The target is a phenylpyruvate tautomerase, a MIF-related protein from Clostridiaceae, and the sequence used here may be a single domain of it. Its binding site consists of a helix and nearby loop residues.

Target sequence: MPYVKSVITIELDKPMEQRLKIFIGDLINELPGKDESYLMVSFHDNQTLYFRGVEQEAAAVIEVKILGSLDIRCKDKFTSKISEIFEQELYIPKENIYVIFEEIPDGSWGWNGELF

The starting design is a minibinder of 94 residues: NALEKAIEKAAEEVKKKDGITLTKENLKKFEEETENDEDFVIAEFKIKIGDKIYAVNILVLLIFDEDDPDKLLGLDVYVQAVPIPTKEEAKKNH

Modelled complex:
């Protein structure tokens, strides 16, 4: 059960949101035991981010919550791919991108009125 | 017209990427659910194939000549068909 939240300094228009949503879905499908059928994506654009004490024109924090666990190599590959997408599509330098994983244990994720 | 070309290309790409052939009824729903502007076509709609339901997400970017805004140079197409699981299928997949 993946949830991907992006906090982004840059404004996203509708075509860009649609494109990023599709790209994120494709990346989630590459993760073992995860698929986009349960993916929720949120974009929080036009946000102020300070990095090393300086307000950034182009920066992002991408939070990835998943139910269960992922091998570290899967997380590294996802990090590389999503950072490349954000750099190519939004012109955000990779050094201004955080990708943060949170592995959620069984019993801490509900859907459809019940725990998974 | 450009909208018709966008719809046709998106249908081709859905078949290529996801193996789904949109019927005439599906294409009618696609057209009804289209949100479009000068430079893009966006659609999000559900279709049923057998017992399966899919959420179809579409973006087509329309690329026009800088010097002739009526001259369509190309289409950049992004599509995705996502199966919608039942509650029972959800419990098995995580």
């Amino acid at each position: 059960m993946p949830y991907v939240k992006s906090v982004i300094t840059i404004e996203l228009d509708k075509p860009m949101e649609q494109r990023l949503k599709i790209f994120i879905g494709d990346l989630i499908n590459e993760l073992p035991g995860k698929d986009e059928s349960y993916l929720m994506v949120s974009f929080h654009d036009n946000q102020t981010l300070y990095f090393r004490g300086v307000e950034q024109e182009a920066a992002a924090v991408i939070e990835v919550k998943i139910l269960g666990s992922l091998d570290i190599r899967c997380k590294d590959k996802f990090t590389s791919k999503i950072s490349e997408i954000f750099e190519q599509e939004l012109y955000i330098p990779k050094e201004n991108i955080y990708v943060i994983f949170e592995e959620i244990p069984d019993g801490s994720w509900g859907w459809n009125g019940e725990l998974f | 017209n450009a909208l018709e070309k966008a719809i046709e290309k998106a249908a081709e790409e859905v078949k290529k990427k996801d193996g789904i052939t949109l019927t005439k009824e599906n294409l009618k729903k696609f057209e009804e659910e289209t949100e479009n502007d000068e430079d893009f076509v966006i659609a999000e709609f559900k279709i049923k194939i057998g017992d399966k339901i899919y959420a179809v997400n579409i973006l087509v970017l329309l690329i026009f000549d800088e010097d002739d805004p009526d001259k369509l140079l190309g289409l950049d197409v992004y599509v995705q068909a996502v199966p919608i699981p039942t509650k029972e299928e959800a419990k098995k997949n995580h």

The binder presents a β-sheet to the target helix, which runs through Lys14, Pro15, Gln18, Arg19, Lys21, Ile22, Phe23 and Asp26. The end of its fourth strand and the segment that follows reach the target's Glu36, Ser37, Tyr38 and Trp111. Each step makes one mutation in the binder and compares the result with the running best. Every structure and binding outcome described here comes from computation, not from measurement.

When Phe40Trp is applied, binding is predicted to strengthen. Position 40, on the binder's second strand, rests against the target's Pro15 with either side chain, while the binder's Ile42 gives up its own contact with that proline. Proline rings stack well against aromatic faces, and the broader indole plausibly covers this one better. Trp40 is carried forward.

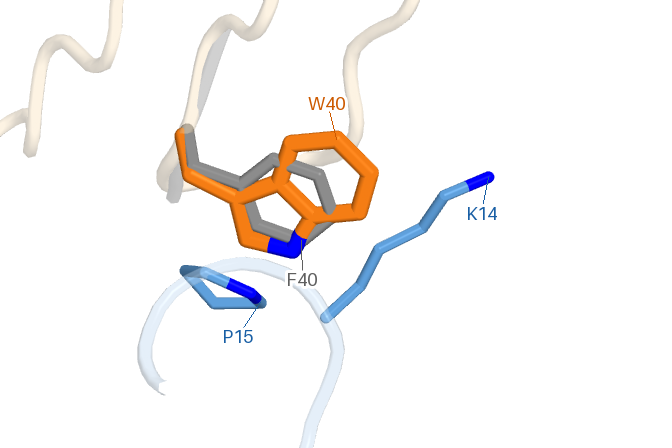
Phe40Trp beside target Lys14 and Pro15, with the old side chain in gray, the new one in orange and target residues in blue. In every panel, a dashed line is a polar contact in that particular model; some don't hold up in repeat predictions, and the text doesn't count them.

As for Gln80Trp, predicted binding suffers severely. Gln80, on the fourth strand, lies against the target's Ile22 and Glu36 and hydrogen-bonds to Asp26, Glu36 and the backbone of Ile22. With tryptophan there, the binder can no longer be placed reliably on the target. The likely explanation is that a large, rigid ring does not fit the space. Gln80 stays.

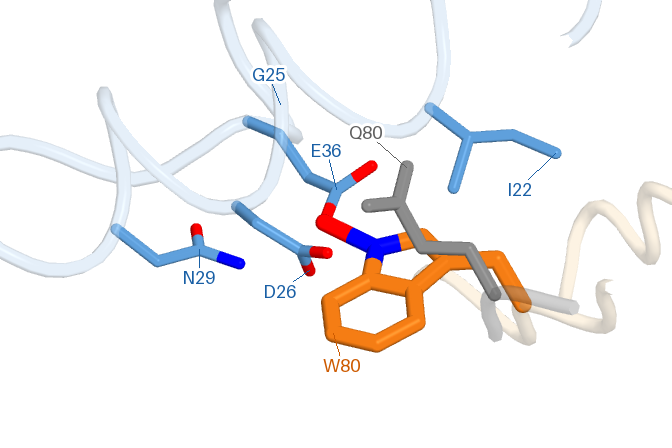
Gln80Trp with target Ile22, Gly25, Asp26, Asn29 and Glu36.

With Ile42Asn in place, the target is expected to be engaged worse than by the running best. Ile42, on the second strand, touches the target's Lys14 and Gln18, whereas asparagine reaches only Gln18. The binder's Glu35 also packs less against Lys14, and its Ile58 loses a backbone hydrogen bond to Gln18. Hydrogen bonds gained by Asn57 and His94 do not compensate. A polar amide seems a poor partner for the hydrocarbon stem of the lysine, and Ile42 is retained.

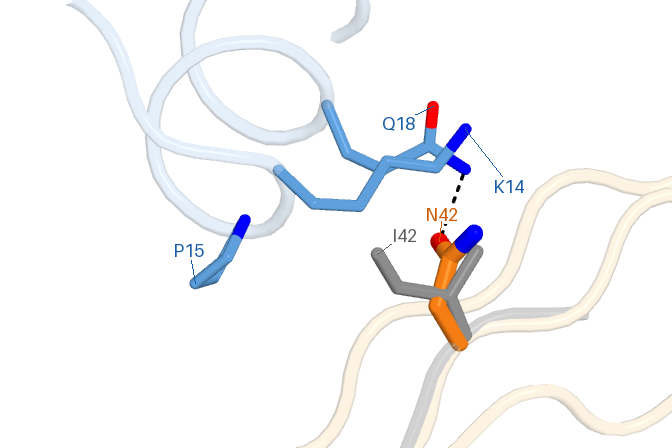
Ile42Asn with target Lys14, Pro15 and Gln18.

When Asn57Ile is applied, the modelled interaction weakens. In the running best, Asn57 on the third strand lies against the target's Ile22. Isoleucine keeps that contact and adds one with Lys21, so extra packing is evidently no guarantee of improvement. One possible cost is that it cannot accept a hydrogen bond from Lys21, as asparagine does in the starting design. The mutation is discarded.

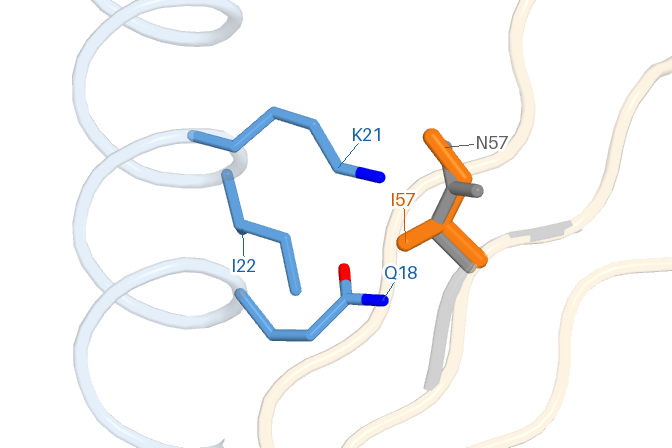
Asn57Ile with target Gln18, Lys21 and Ile22.

In the case of Gln80Ser, predicted binding improves. Serine gives up the glutamine's hydrogen bonds and only grazes the target's Ile22 and Glu36, while the binder's Asn57 regains its hydrogen bond to Lys21. Taken with the tryptophan result, this suggests that position 80 is cramped and that a short side chain lets the surrounding sheet settle against the helix. The running best is now Phe40Trp/Gln80Ser.

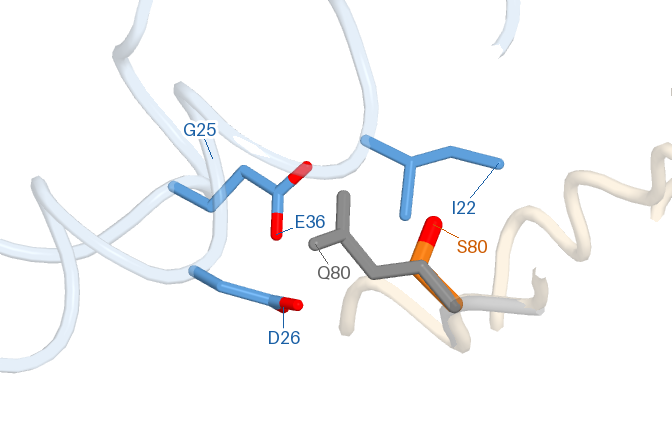
Gln80Ser with target Ile22, Gly25, Asp26 and Glu36.

With His94Arg in place, the target is predicted to be engaged about as well as by the running best. His94, the binder's C-terminal residue, has no lasting contact with the target at this stage. Arginine forms a salt bridge with the target's Asp106, but an ion pair at a mobile, exposed chain end probably contributes little. His94 remains.

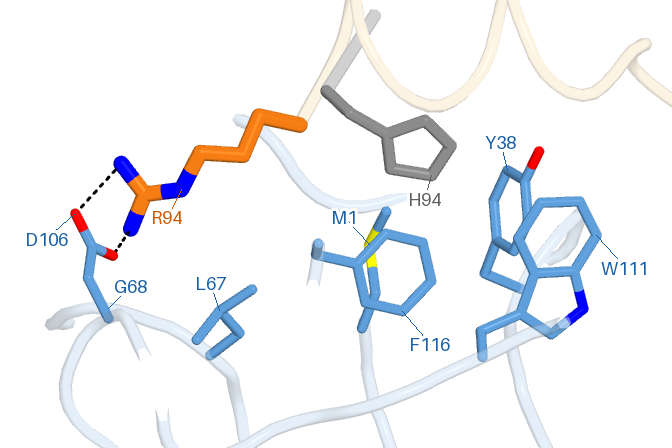
His94Arg with target Met1, Tyr38, Leu67, Gly68, Asp106, Trp111 and Phe116.

When Ala43Gln is applied, computed binding weakens sharply. Ala43, on the second strand, just brushes the target's Gln18, and glutamine makes no persistent contact at all. The binder's Glu35 loses both its packing and its salt bridge with Lys14, and the Ile58 backbone bond to Gln18 disappears, although Trp40 now touches Lys14. Strand side chains alternate in direction, so position 43 probably faces the binder's own core, where added bulk could distort the sheet. Alanine is kept.

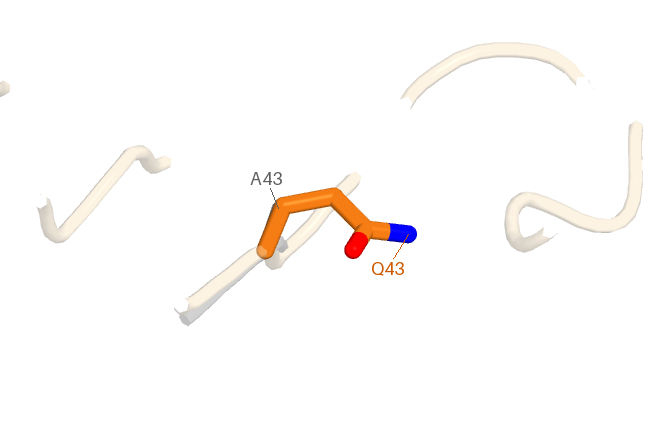
Ala43Gln, with no target residue near enough to be drawn.

On the matter of Tyr78Asn, predicted binding is essentially unaffected. Tyr78, on the fourth strand, lies against the target's Arg19 and Phe23. Asparagine instead hydrogen-bonds to Arg19 and touches Ile22 and Phe23, and the binder's Asp76 forms a salt bridge with Arg19. Polar contacts appear to make up for the lost ring. With no clear gain, the running best keeps Tyr78.

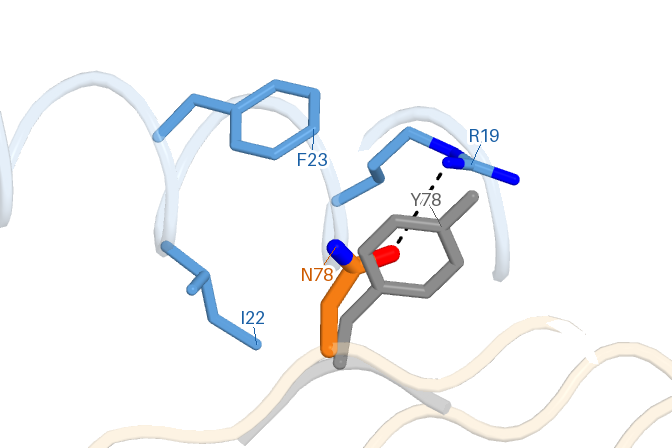
Tyr78Asn with target Arg19, Ile22 and Phe23.

With Ile58Val in place, the modelled binder engages the target about as well as the running best. This third-strand residue hydrogen-bonds to the target's Gln18 through its backbone, and valine, also β-branched and well suited to a strand, preserves the bond. A contact gained between the binder's Ala90 and the target's Tyr38 makes no evident difference. Ile58 stays.

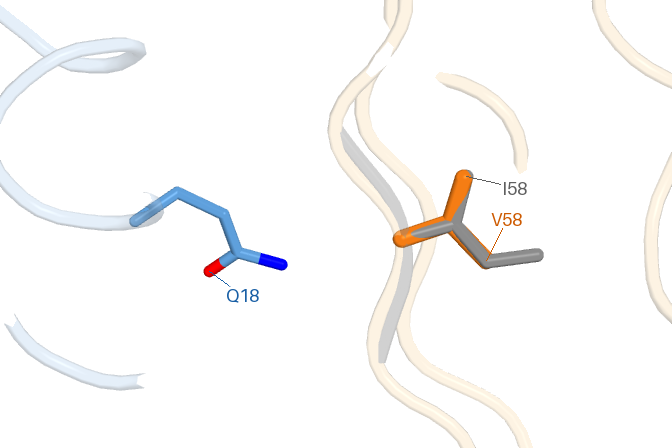
Ile58Val with target Gln18.

When Leu59Phe is applied, the prediction is for weaker binding. Leu59, on the third strand, nestles among the target's Pro15, Gln18 and Arg19. Phenylalanine keeps Pro15 and Arg19 but loses Gln18. The binder's Ile42, Ala43 and Tyr78 pick up contacts, while its Glu35 no longer lies against Lys14. The flat ring seems to match this hollow less well, shifting the interface around it, and leucine is retained.

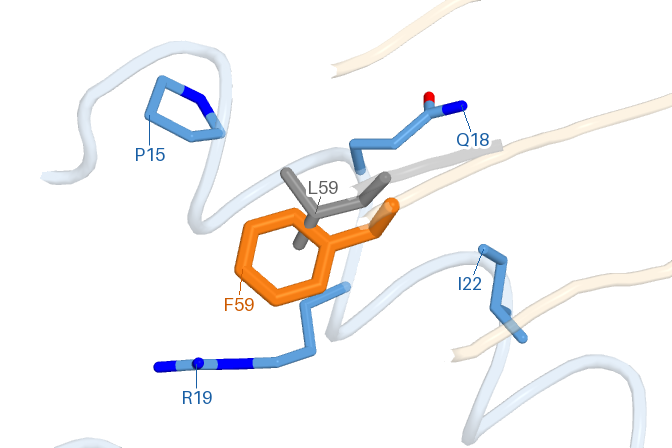
Leu59Phe with target Pro15, Gln18, Arg19 and Ile22.

As for Tyr78Arg, computed binding suffers. Arginine touches the target's Arg19 and Ile22 but loses the tyrosine's contact with Phe23, and it brings a positive charge close to that of Arg19. The salt bridge from the binder's Asp76 to Arg19 appears here too. Since neutral asparagine is tolerated, charge repulsion is a likelier cause than removal of the aromatic ring. The mutation is not kept.

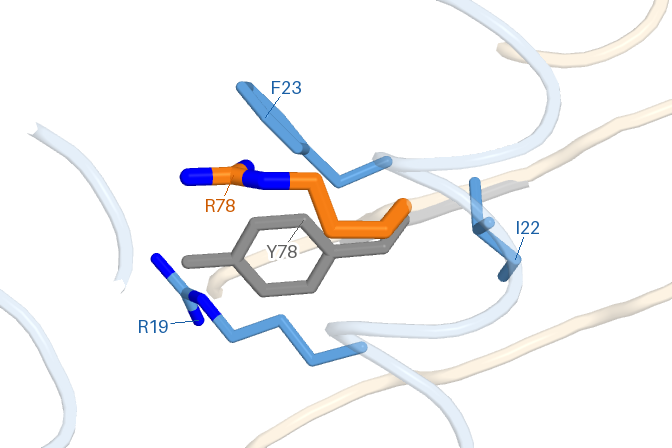
Tyr78Arg with target Arg19, Ile22 and Phe23.

With Trp40Leu in place, the target is expected to be engaged far worse than by the running best. Leucine still touches the target's Pro15, but the binder loses the packing of Glu35 against Lys14 and the Ile58 backbone bond to Gln18. New contacts from its Glu44 and Ser80 do not offset this. The three residues tried here suggest that Pro15 is best covered by a broad aromatic face, and that hydrophobicity alone is not enough. Trp40 stays.

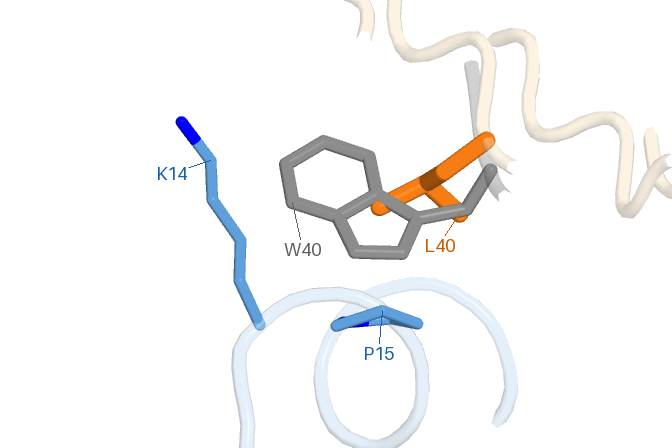
Trp40Leu with target Lys14 and Pro15.

When Val79Tyr is applied, binding is predicted to weaken greatly. Both side chains at this fourth-strand position make only glancing contact with the target's Ile22. Elsewhere, the salt bridge from the binder's Lys17 to the target's Asp26 is lost, and Trp40 gains a contact with Lys14. The direct contacts explain little, but position 79 probably points inward, where tyrosine could displace the helix that carries Lys17. Valine remains.

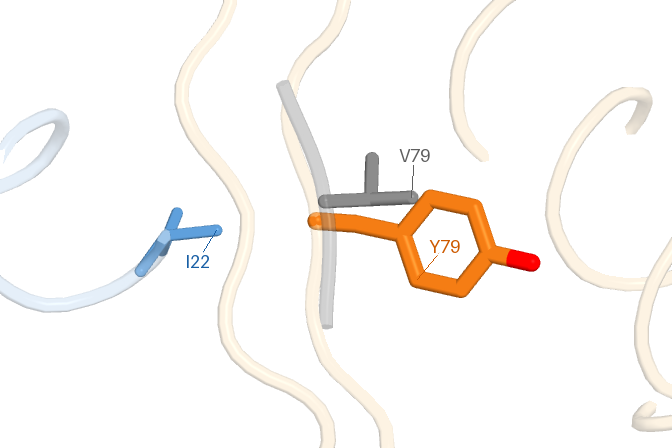
Val79Tyr with target Ile22.

In the case of Asn57Val, modelled binding suffers badly. In the current running best, Asn57 hydrogen-bonds to the target's Lys21 and rests against Ile22, whereas valine merely skims these residues and Gln18. Despite a few gains elsewhere, the binder's Glu44 loses its salt bridge to Lys21, and its Ile58 and Leu59 both let go of Gln18. Together with the isoleucine result, this suggests that a polar amide suits the spot better than a branched hydrocarbon. Asn57 is retained.

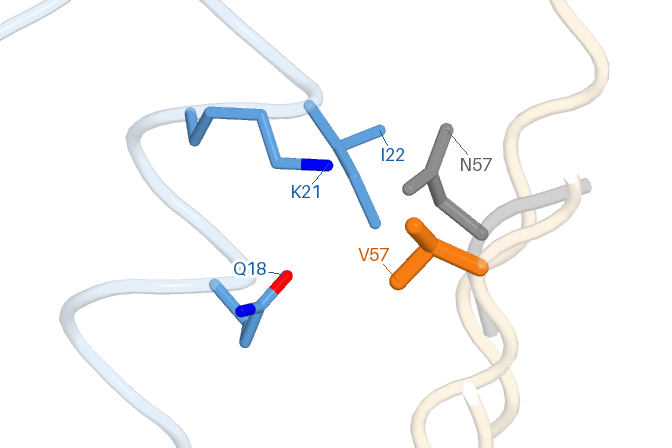
Asn57Val with target Gln18, Lys21 and Ile22.

With Glu44Phe in place, the target is predicted to be engaged less well than by the running best. Glu44, on the second strand, forms a salt bridge with the target's Lys21, and phenylalanine finds no stable partner in its place. The binder's Ile58 and Leu59 also lose their hold on Gln18, although His94 gains a hydrogen bond to the backbone of the target's Phe116. The ion pair may help keep the sheet aligned with the helix, and Glu44 stays.

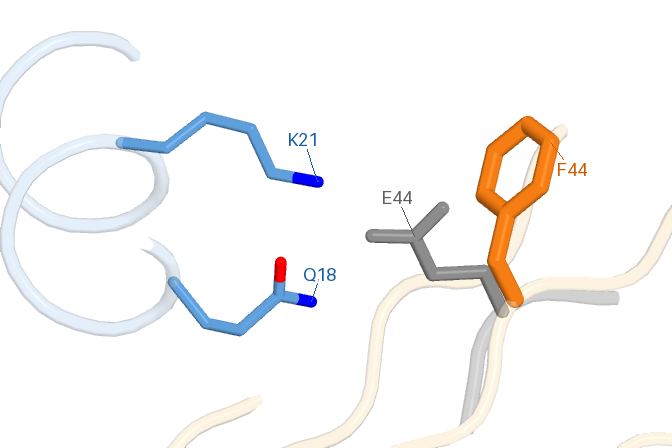
Glu44Phe with target Gln18 and Lys21.

When Leu59Ala is applied, the computed interaction weakens. Alanine still touches the target's Gln18 and Arg19 but cannot reach Pro15. The binder's Ile42, Ala43 and Asn57 gain contacts, while Glu35 again loses its packing against Lys14. Because a larger and a smaller side chain both fare worse, leucine appears to be about the right size and shape, and it is kept.

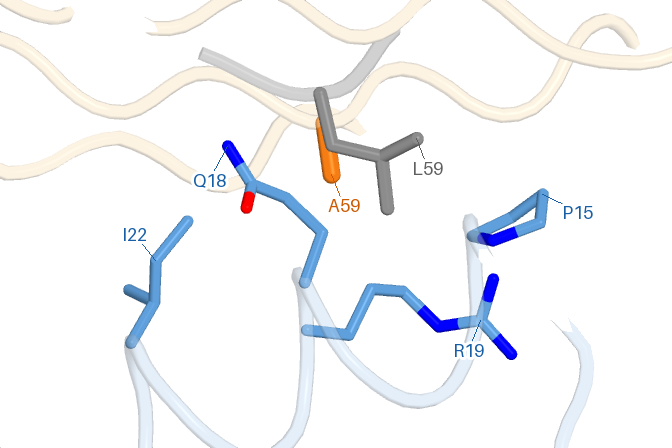
Leu59Ala with target Pro15, Gln18, Arg19 and Ile22.

On the matter of Pro83Leu, predicted binding hardly changes. This fourth-strand residue hydrogen-bonds to the target's Ser37 through its backbone, and leucine does the same, with the binder's Val82 now also touching Ser37. As at position 58, a main-chain contact survives a change of side chain. Pro83 remains.

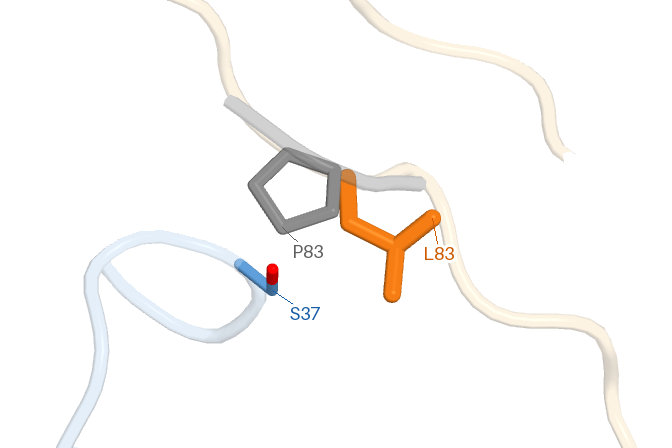
Pro83Leu with target Ser37.

With Ser80Ala in place, the target is expected to be engaged about as well as by the running best. Serine lightly brushes the target's Ile22 and Glu36, while alanine sits more firmly against Ile22. The hydroxyl thus seems dispensable, which supports the inference that small size is what matters at position 80. Ser80 is retained.

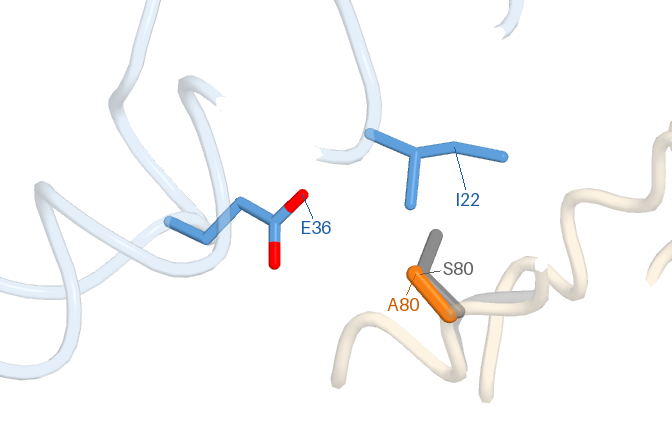
Ser80Ala with target Ile22 and Glu36.

The best design overall is Phe40Trp/Gln80Ser. It is predicted to bind far better than the starting design, and its interface is modelled with confidence.

Final sequence: NALEKAIEKAAEEVKKKDGITLTKENLKKFEEETENDEDWVIAEFKIKIGDKIYAVNILVLLIFDEDDPDKLLGLDVYVSAVPIPTKEEAKKNH

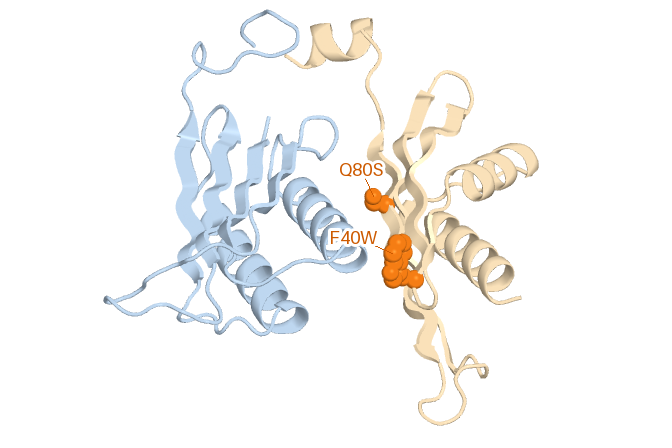
The final complex, with the target in pale blue, the binder in pale orange and the side chains that differ from the start as orange spheres.

For this target, the predictions favor a binder whose sheet fits closely along the helix. They favor a broad aromatic ring at binder position 40 over the target's Pro15, a hydrophobic residue such as isoleucine at 42 against Lys14 and Gln18, and leucine at 59 among Pro15, Gln18 and Arg19. The target's Lys21 is best met by polar partners, asparagine at 57 and glutamate at 44. Position 80, facing Ile22 and Glu36, does best with serine or alanine, even at the cost of hydrogen bonds. The best design also keeps salt bridges from its Glu35 and Lys17 to the target's Lys14 and Asp26, although neither binder residue is mutated here.

The predictions leave some freedom at positions 58 and 83, which bond through the backbone, at the terminal position 94, and at 78, where tyrosine and asparagine serve about equally. They disfavor a positive charge beside the target's Arg19, hydrophobic replacements for the partners of Lys21, and bulky side chains at position 80 or at the probably inward-facing positions 43 and 79.